The target is a bacterial PilT-like protein.

Target sequence: MNLLLDTHVFLWLRLTPDKISPKILDAYYDINNEVFLSMASIWEIQIKFQLGKLELSLPLNQLIQEQRINNGLLILPIETDHIYALNELPRHHNDPFDRMILAQAKLENLHLVSADTVFSHYDVDLIW

Starting minibinder sequence: NEESGGESEEEREKREELMDVYRKQLRHAKTFLKQEGVSEEEAAAAKEAMAEITAKLEELEAQQ

A model of the two together, with the target as the first chain:
């Protein structure tokens, strides 16, 4: 499966993995799955860290590199087509990071991994 | 092998699941090293990660 993590799921995998079902944990560690994290999520984490709303055990670049090496995490860059796809999203919520992640999941045909029920209002493959 | 001592079945299952995670992480690190364009710095980080994961597996294996 080709998975796209939302920001909260990525943080839970690192900080509180007991909030993640064994099914999702198995999918995350499975070498046969491709698991993506959006650059939008990395940017959101950096912002929250600088605002003092999030603590990190390592510098963010080291946390990301650890996941790339140990878990095969793939970084999904933001392309101009992802930005243009925002025009087609209904206005169910206003979080710009979530809207970018959703646009990327739709355009790239990825399974969005998220506990947030707001995503169920969109035409996206949602996994939880 | 029958277990002797005070470890619960739940504790054994959690240790075995953690060992499986570490084994999967070892496979990921090896796959990372085989990719084209891996820098010397990235390769060193992957080799260090593999050594750390192996040590954690040895610790868990010693508890069995």
């Amino acid at each position: 499966m080709n998975l796209l993590l939302d920001t909260h799921v990525f943080l839970w995998l690192r900080l509180t993995p007991d909030k993640i079902s064994p099914k999702i944990l198995d999918a995350y560690y499975d070498i046969n799955n491709e698991v993506f994290l959006s650059m939008a999520s990395i940017w959101e984490i950096q912002i929250k860290f600088q605002l003092g709303k999030l603590e990190l055990s390592l510098p963010l670049n080291q946390l990301i590199q650890e996941q790339r090496i140990n878990n095969g995490l793939l970084i999904l860059p933001i392309e101009t087509d992802h930005i243009y796809a925002l025009n087609e999203l209904p206005r169910h919520h206003n979080d710009p990071f979530d809207r970018m992640i959703l646009a990327q999941a739709k355009l790239e045909n990825l399974h969005l991994v998220s506990a947030d029920t707001v995503f169920s209002h969109y035409d996206v493959d949602l996994i939880w | 092998n029958e277990e002797s001592g005070g470890e619960s079945e739940e504790e054994r299952e959690k240790r075995e699941e953690l060992m499986d995670v570490y084994r999967k992480q070892l496979r990921h690190a090896k796959t990372f090293l085989k990719q084209e364009g891996v820098s010397e710095e990235e390769a060193a980080a992957a080799k260090e990660a593999m050594a750390e994961i192996t040590a954690k597996l040895e610790e868990l294996e010693a508890q069995q």

Every structure and every shift in binding we discuss is a computed prediction, not a measurement.

## His28Lys

Think of His28Lys as a large downgrade to predicted binding against the starting design, our first reference. His28, on the binder's first helix, nestles among the target's Ile31, Asn70, Asn71 and Gly72. With lysine there, the binder can no longer be placed reliably on the target. Presumably a flexible, charged chain cannot stand in for a flat, compact ring.

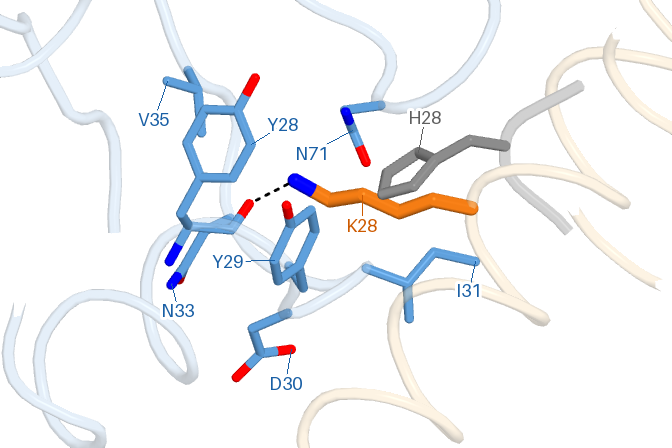
His28Lys, with the old side chain gray, the new one orange, and target residues, including Tyr29, Ile31 and Asn71, blue. Throughout, dashed lines are the polar contacts of just the one model drawn; the text goes by what most predictions agree on, which may be fewer bonds.

## Arg27Gln

Once Arg27Gln is made, the modelled interaction with the target is strengthened. Arginine at this first-helix position only grazes the target's Ile31, and glutamine does the same, so the contacts don't explain the gain. This variant becomes the reference.

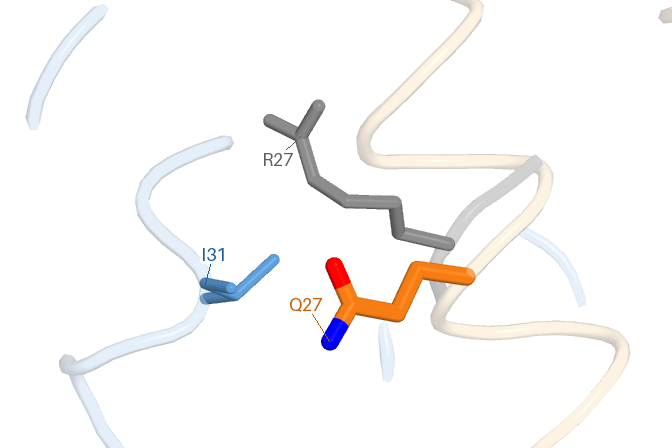
Arg27Gln beside the target's Ile31.

## Gln25Glu

So here's the deal with the Gln25Glu variant: it is predicted to bind far worse. Gln25, on the first helix, rests against the target's Asn70 and hydrogen-bonds to its Asn71, while the variant finds no convincing bound arrangement. Glutamate has nearly the same shape, but it is negatively charged and its side chain cannot donate a hydrogen bond. That suggests these asparagines prefer a neutral amide as a partner.

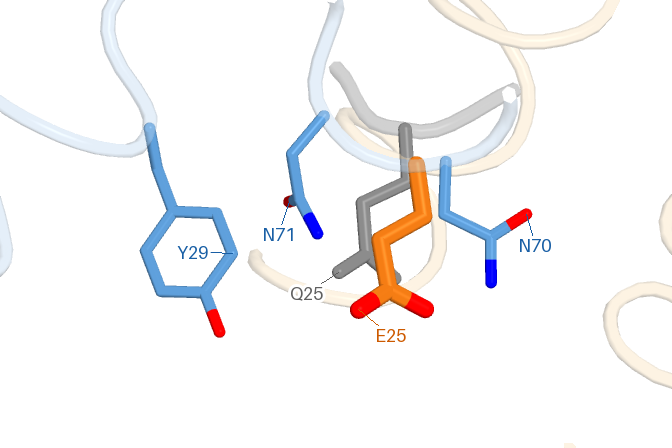
Gln25Glu with the target's Tyr29, Asn70 and Asn71.

## Ala46Leu

If Ala46Leu is made, binding is expected to be much poorer. We are now on the binder's second helix, where Ala46 sets its methyl group against the target's Ile69. With leucine, the complex becomes uncertain. Both side chains are hydrophobic, so the likely trouble is size: the two surfaces already meet here.

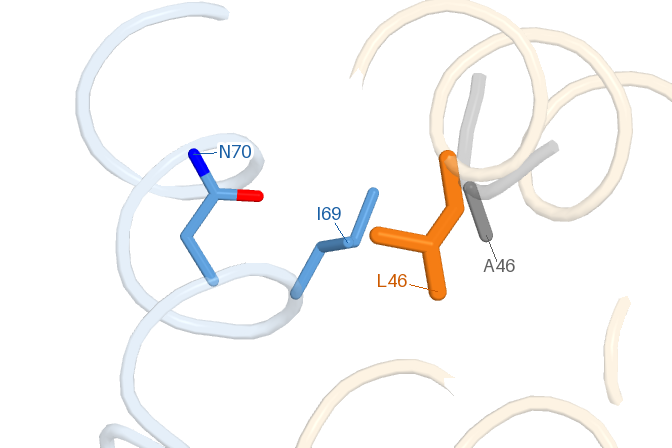
Ala46Leu laid onto the earlier design's pose, with the target's Ile69 and Asn70.

## Glu17Trp

Glu17Trp in the binder is expected to raise affinity for the target. Glu17, early in the first helix, has no lasting contact across the interface. Tryptophan lies against the target's Leu25 and Tyr29 and hydrogen-bonds to its Asp26.

The indole ring plausibly suits this patch in two ways, offering a broad face to the nonpolar surfaces and an NH to a hydrogen-bond acceptor. Removing a negative charge near the aspartate may also help. We carry Trp17 forward with Gln27.

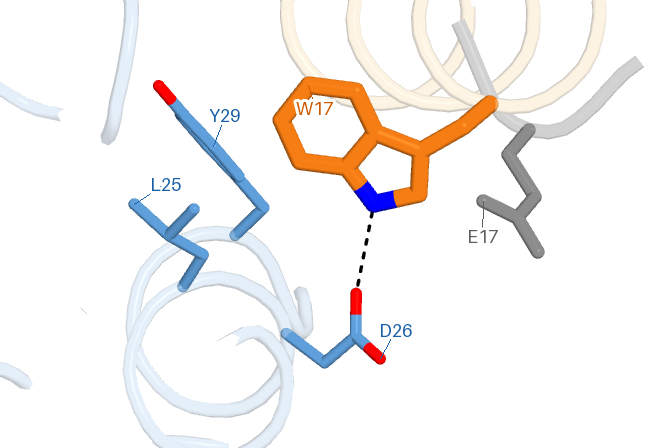
Glu17Trp with the target's Leu25, Asp26 and Tyr29.

## Ala49Leu

Think of Ala49Leu as a major setback for predicted binding. Ala49, on the second helix, just brushes the target's Ile69 and Asn70, and leucine presses against both, along with the target's Glu66. But elsewhere, binder His28 loses a hydrogen bond to the backbone of target Asn71, and binder Phe32 comes away from target Arg68. The extra bulk seems to buy local contact by disturbing more valuable interactions.

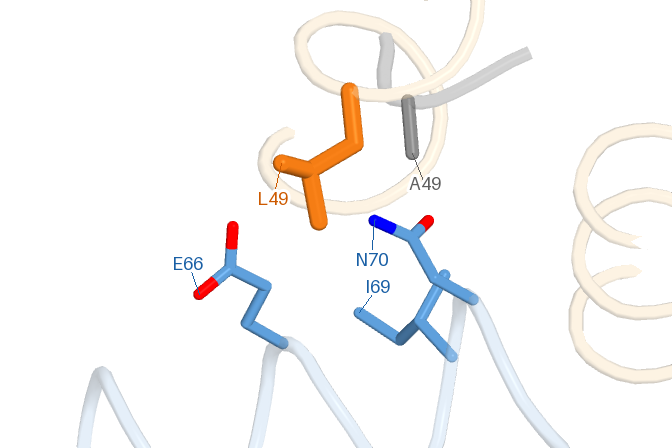
Ala49Leu with the target's Glu66, Ile69 and Asn70.

## Glu42Lys

Once Glu42Lys is made, the predicted interaction is badly undermined. Glu42, on the second helix, forms a salt bridge with the target's Arg68. With lysine, no dependable binding geometry emerges. Reversing the charge removes that attraction and would put two positive groups close together, and this variant alone cannot tell us which matters more.

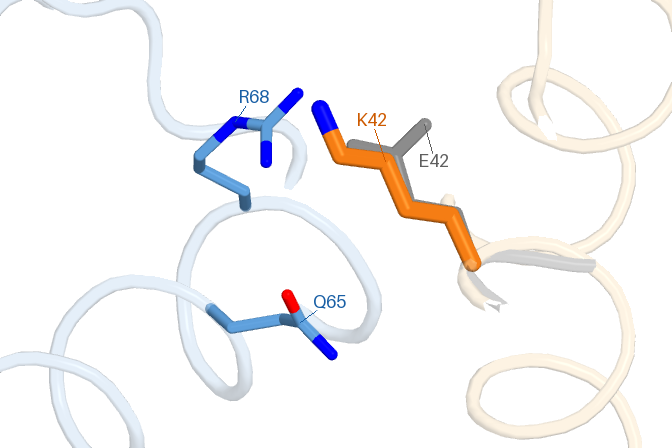
Glu42Lys overlaid on the earlier design's pose, with the target's Gln65 and Arg68.

## Phe32Gln

Here's the deal with Phe32Gln: computed binding is far worse. Phe32, on the first helix, leans on the target's Arg68 and Ile69, and the glutamine variant has no well-defined place on the target. An aromatic ring can cover both an isoleucine and the hydrocarbon stretch of an arginine, which a smaller, polar amide probably cannot do.

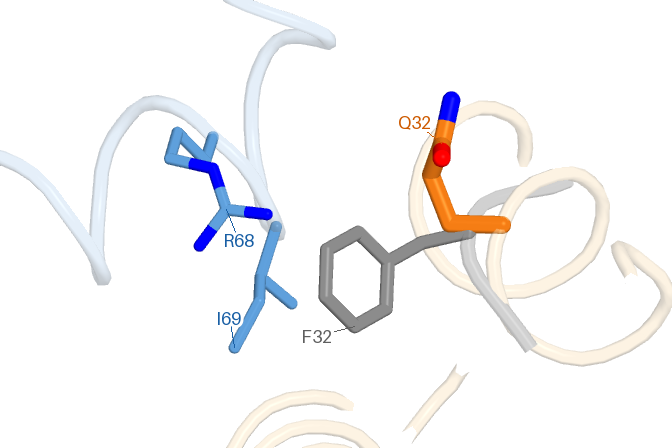
Phe32Gln laid onto the earlier design's pose, with the target's Arg68 and Ile69.

## Thr31Arg

If we make Thr31Arg, binding is predicted to be better. The threonine, on the binder's first helix, makes no consistent contact. Arginine reaches the target's Ile31, lying against it and hydrogen-bonding to its backbone, while binder Lys24 gives up a contact with that same isoleucine.

The new contacts may contribute, but so may the positive charge, or simply replacing a beta-branched residue with one more comfortable in a helix. Arg31 joins Trp17 and Gln27 in the reference.

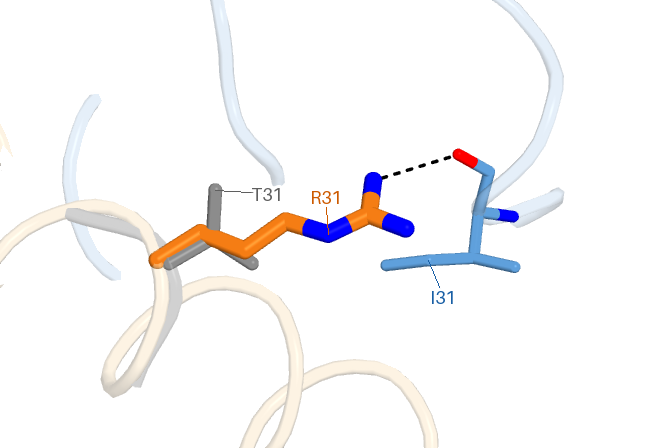
The binder's Thr31Arg change beside the target's Ile31.

## Ala29Trp

Ala29Trp in the binder is expected to lower affinity sharply. Ala29, on the first helix, comes close enough to the target's Ile69 for a hydrogen bond between their backbones. With tryptophan, we get no trustworthy model of the complex. Such a close approach probably leaves no room for a double ring.

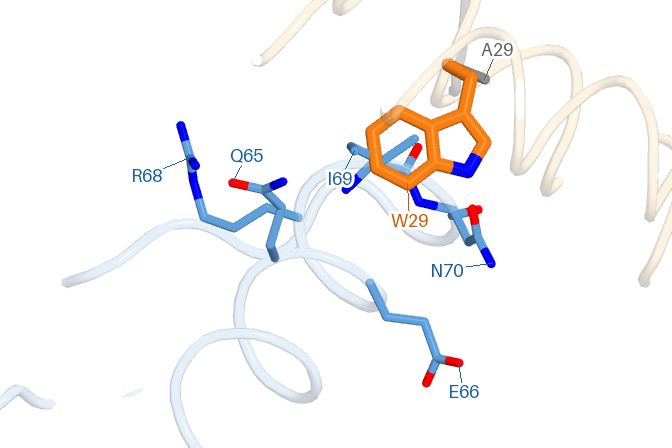
Ala29Trp overlaid on the earlier design's pose, with target residues including Arg68, Ile69 and Asn70.

## Ala29Val

Think of Ala29Val as a neutral change for predicted binding. Where alanine has its backbone hydrogen bond, valine packs against the target's Ile69. Binder Ala46 loses touch with that isoleucine, and binder His28 gains a hydrogen bond to the backbone of target Tyr29. The interface apparently absorbs a modest increase in size by trading contacts. The reference keeps alanine.

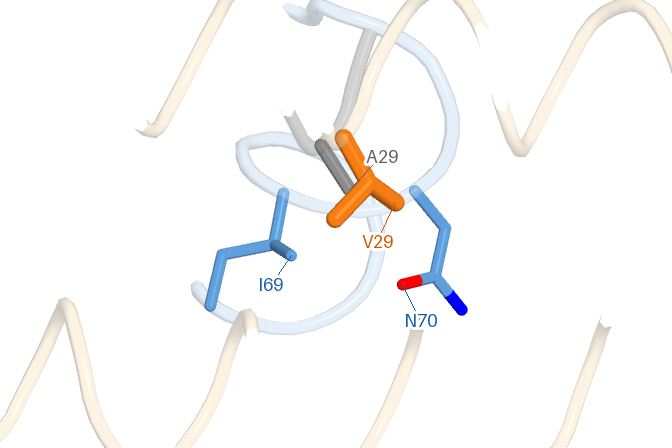
Ala29Val with the target's Ile69 and Asn70.

## Gln25Tyr

Once Gln25Tyr is made, the modelled interaction is severely weakened. Glutamine's fit against the target's Asn70 and Asn71 gives way to a complex with no reliable arrangement. Tyrosine can donate a hydrogen bond, but from the far end of a large, rigid ring. Taken with the glutamate variant, this suggests that both the size and the chemistry of glutamine matter.

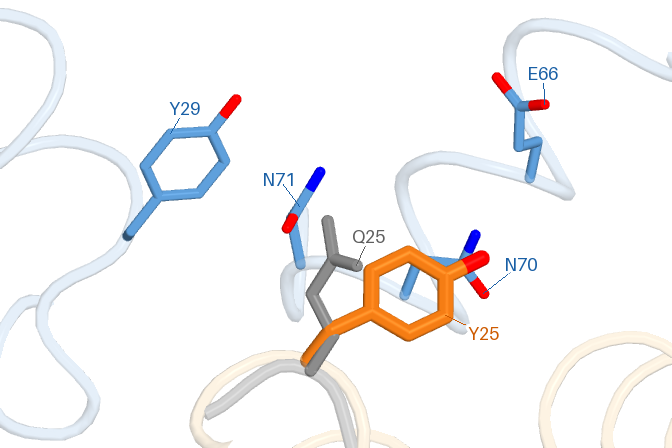
Gln25Tyr laid onto the earlier design's pose, with the target's Tyr29, Glu66, Asn70 and Asn71.

## Lys24Phe

So here's the deal with Lys24Phe: it is predicted to bind about as well as the reference. Lys24, on the first helix, lies along the target's Tyr29. Phenylalanine keeps that contact and adds the target's Asp30, Ile31 and Asn71.

Meanwhile, binder Trp17 loses its hydrogen bond to target Asp26, and binder His28 loses both its contact with target Asn70 and its hydrogen bond to the target's Asn71 backbone. Gains and losses appear to cancel, and we stay with lysine.

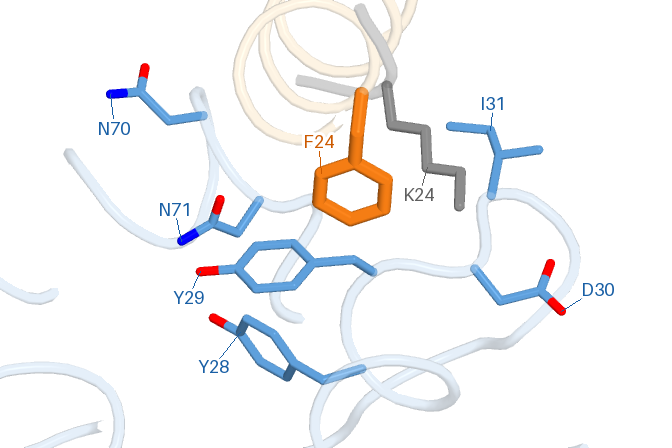
Lys24Phe with target residues including Tyr29, Asp30, Ile31 and Asn71.

## Val21Tyr

If Val21Tyr is made, binding is expected to be far poorer. Valine at this first-helix position sits against the target's Tyr29, and so does the new tyrosine, so the contacts alone don't account for the drop. One possibility is that a compact hydrophobic group fits here more easily than a long ring with a polar tip.

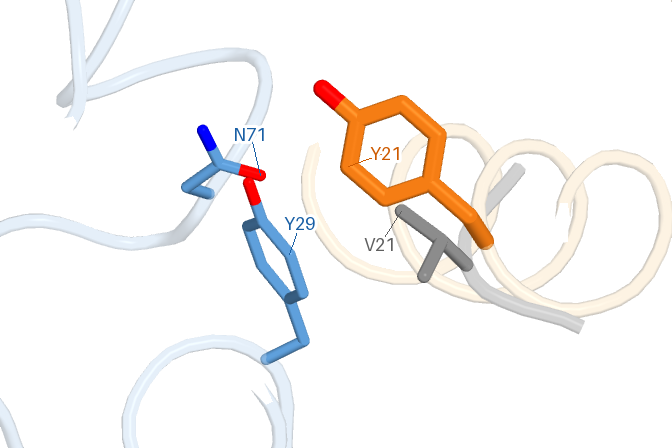
Val21Tyr with the target's Tyr29 and Asn71.

## Glu42Ala

Glu42Ala in the binder is expected to cost a great deal of affinity. The salt bridge to the target's Arg68 disappears, and alanine only skims the target's Gln65 and Ile69. Unlike lysine, alanine introduces no repulsion, so losing the glutamate's attraction looks sufficient to explain the damage in both variants.

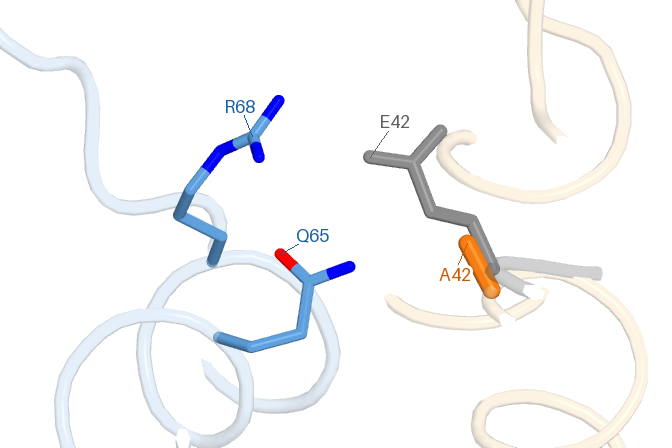
Glu42Ala with the target's Gln65 and Arg68.

## Ala45Ser

Think of Ala45Ser as making little difference to predicted binding. Ala45, on the second helix, has only glancing contact with the target's Gln65 and Ile69, and serine just grazes the isoleucine. A small hydroxyl at the rim of the interface seems to have little to gain or disrupt. Alanine stays.

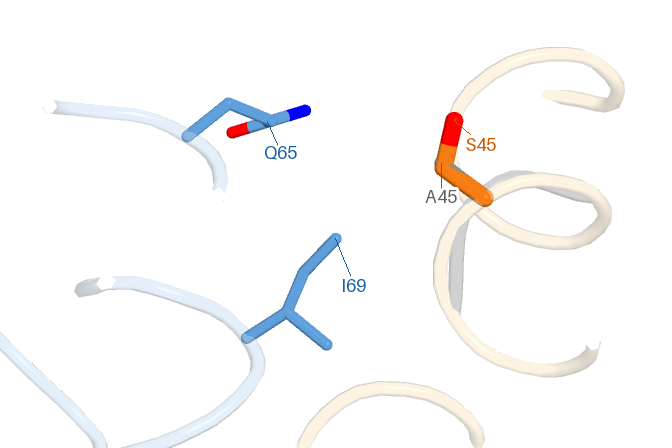
Ala45Ser with the target's Gln65 and Ile69.

## Arg31Lys

Once Arg31Lys is made, predicted binding is preserved at about the reference's level. Yet arginine's packing and hydrogen bond with the target's Ile31 are gone, and lysine forms nothing steady in their place. So those contacts probably aren't the main reason arginine outperforms threonine. What arginine and lysine share, a long, positive, helix-friendly side chain, fits both results better. We keep Arg31.

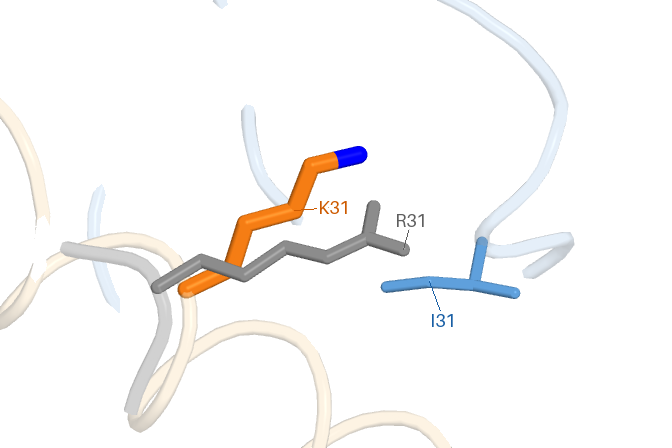
The binder's Arg31Lys change beside the target's Ile31.

## Ala45Glu

Here's the deal with Ala45Glu: modelled binding is about the same. Where alanine hardly reaches the target, glutamate hydrogen-bonds to the target's Gln65, and binder Glu42 picks up a hydrogen bond to that glutamine too. At an exposed edge, such bonds compete with water, which may be why they bring no clear benefit. The reference is unchanged.

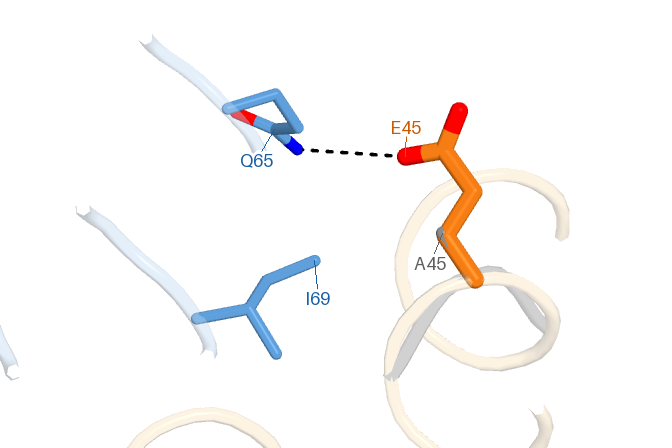
Ala45Glu with the target's Gln65 and Ile69.

## Gln27Lys

Gln27Lys in the binder is expected to leave affinity intact. In the current reference, Gln27 rests against the target's Ile31, and lysine does likewise, plausibly through the methylene groups both possess. Since a positive charge is tolerated here, charge removal alone is an unlikely explanation for the earlier Arg27Gln gain. We retain glutamine.

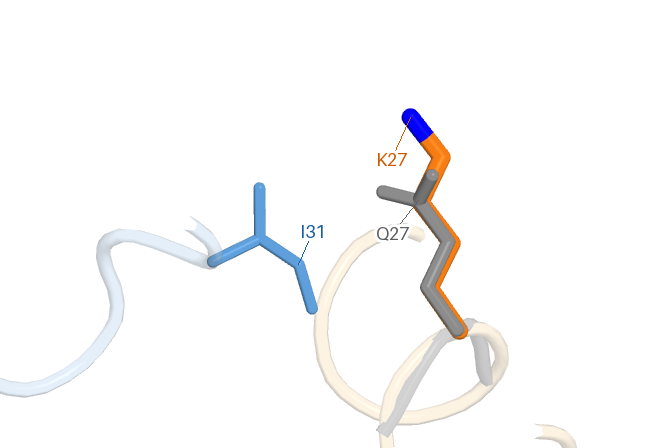
Gln27Lys beside the target's Ile31.

## The overall best

The best design of the series carries Glu17Trp+Arg27Gln+Thr31Arg. It is predicted to bind far better than the starting design, and its interface is modelled with confidence.

Final sequence: NEESGGESEEEREKREWLMDVYRKQLQHAKRFLKQEGVSEEEAAAAKEAMAEITAKLEELEAQQ

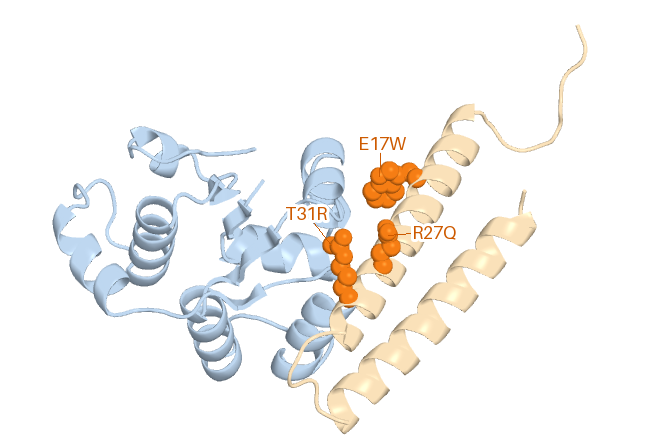
The whole final complex, with the target pale blue, the binder pale orange, and the side chains that differ from the start as orange spheres.

## What this target wants

The predictions favor a binder anchored on the target's stretch from Arg68 to Gly72. On the binder's first helix, that means a neutral amide at Gln25 facing the target's two asparagines, a compact ring at His28 between target Ile31 and Asn71, and an aromatic Phe32 over target Arg68 and Ile69. On the second helix, it means an acidic Glu42 to pair with target Arg68.

Around that core, they favor tryptophan at binder position 17 for the target's Leu25, Asp26 and Tyr29, and a compact valine at 21. Glutamine or lysine serves at binder position 27, and arginine or lysine at 31. Binder positions 24 and 45 accept the alternatives tried, though extra contacts there bring no predicted gain.

Finally, the predictions favor small side chains where the binder closes in on target Ile69: alanine at binder positions 46 and 49, and alanine or valine at 29. They argue against adding more bulk there, placing tyrosine at binder position 21 or 25, or giving up the amide, rings and negative charge that carry the core.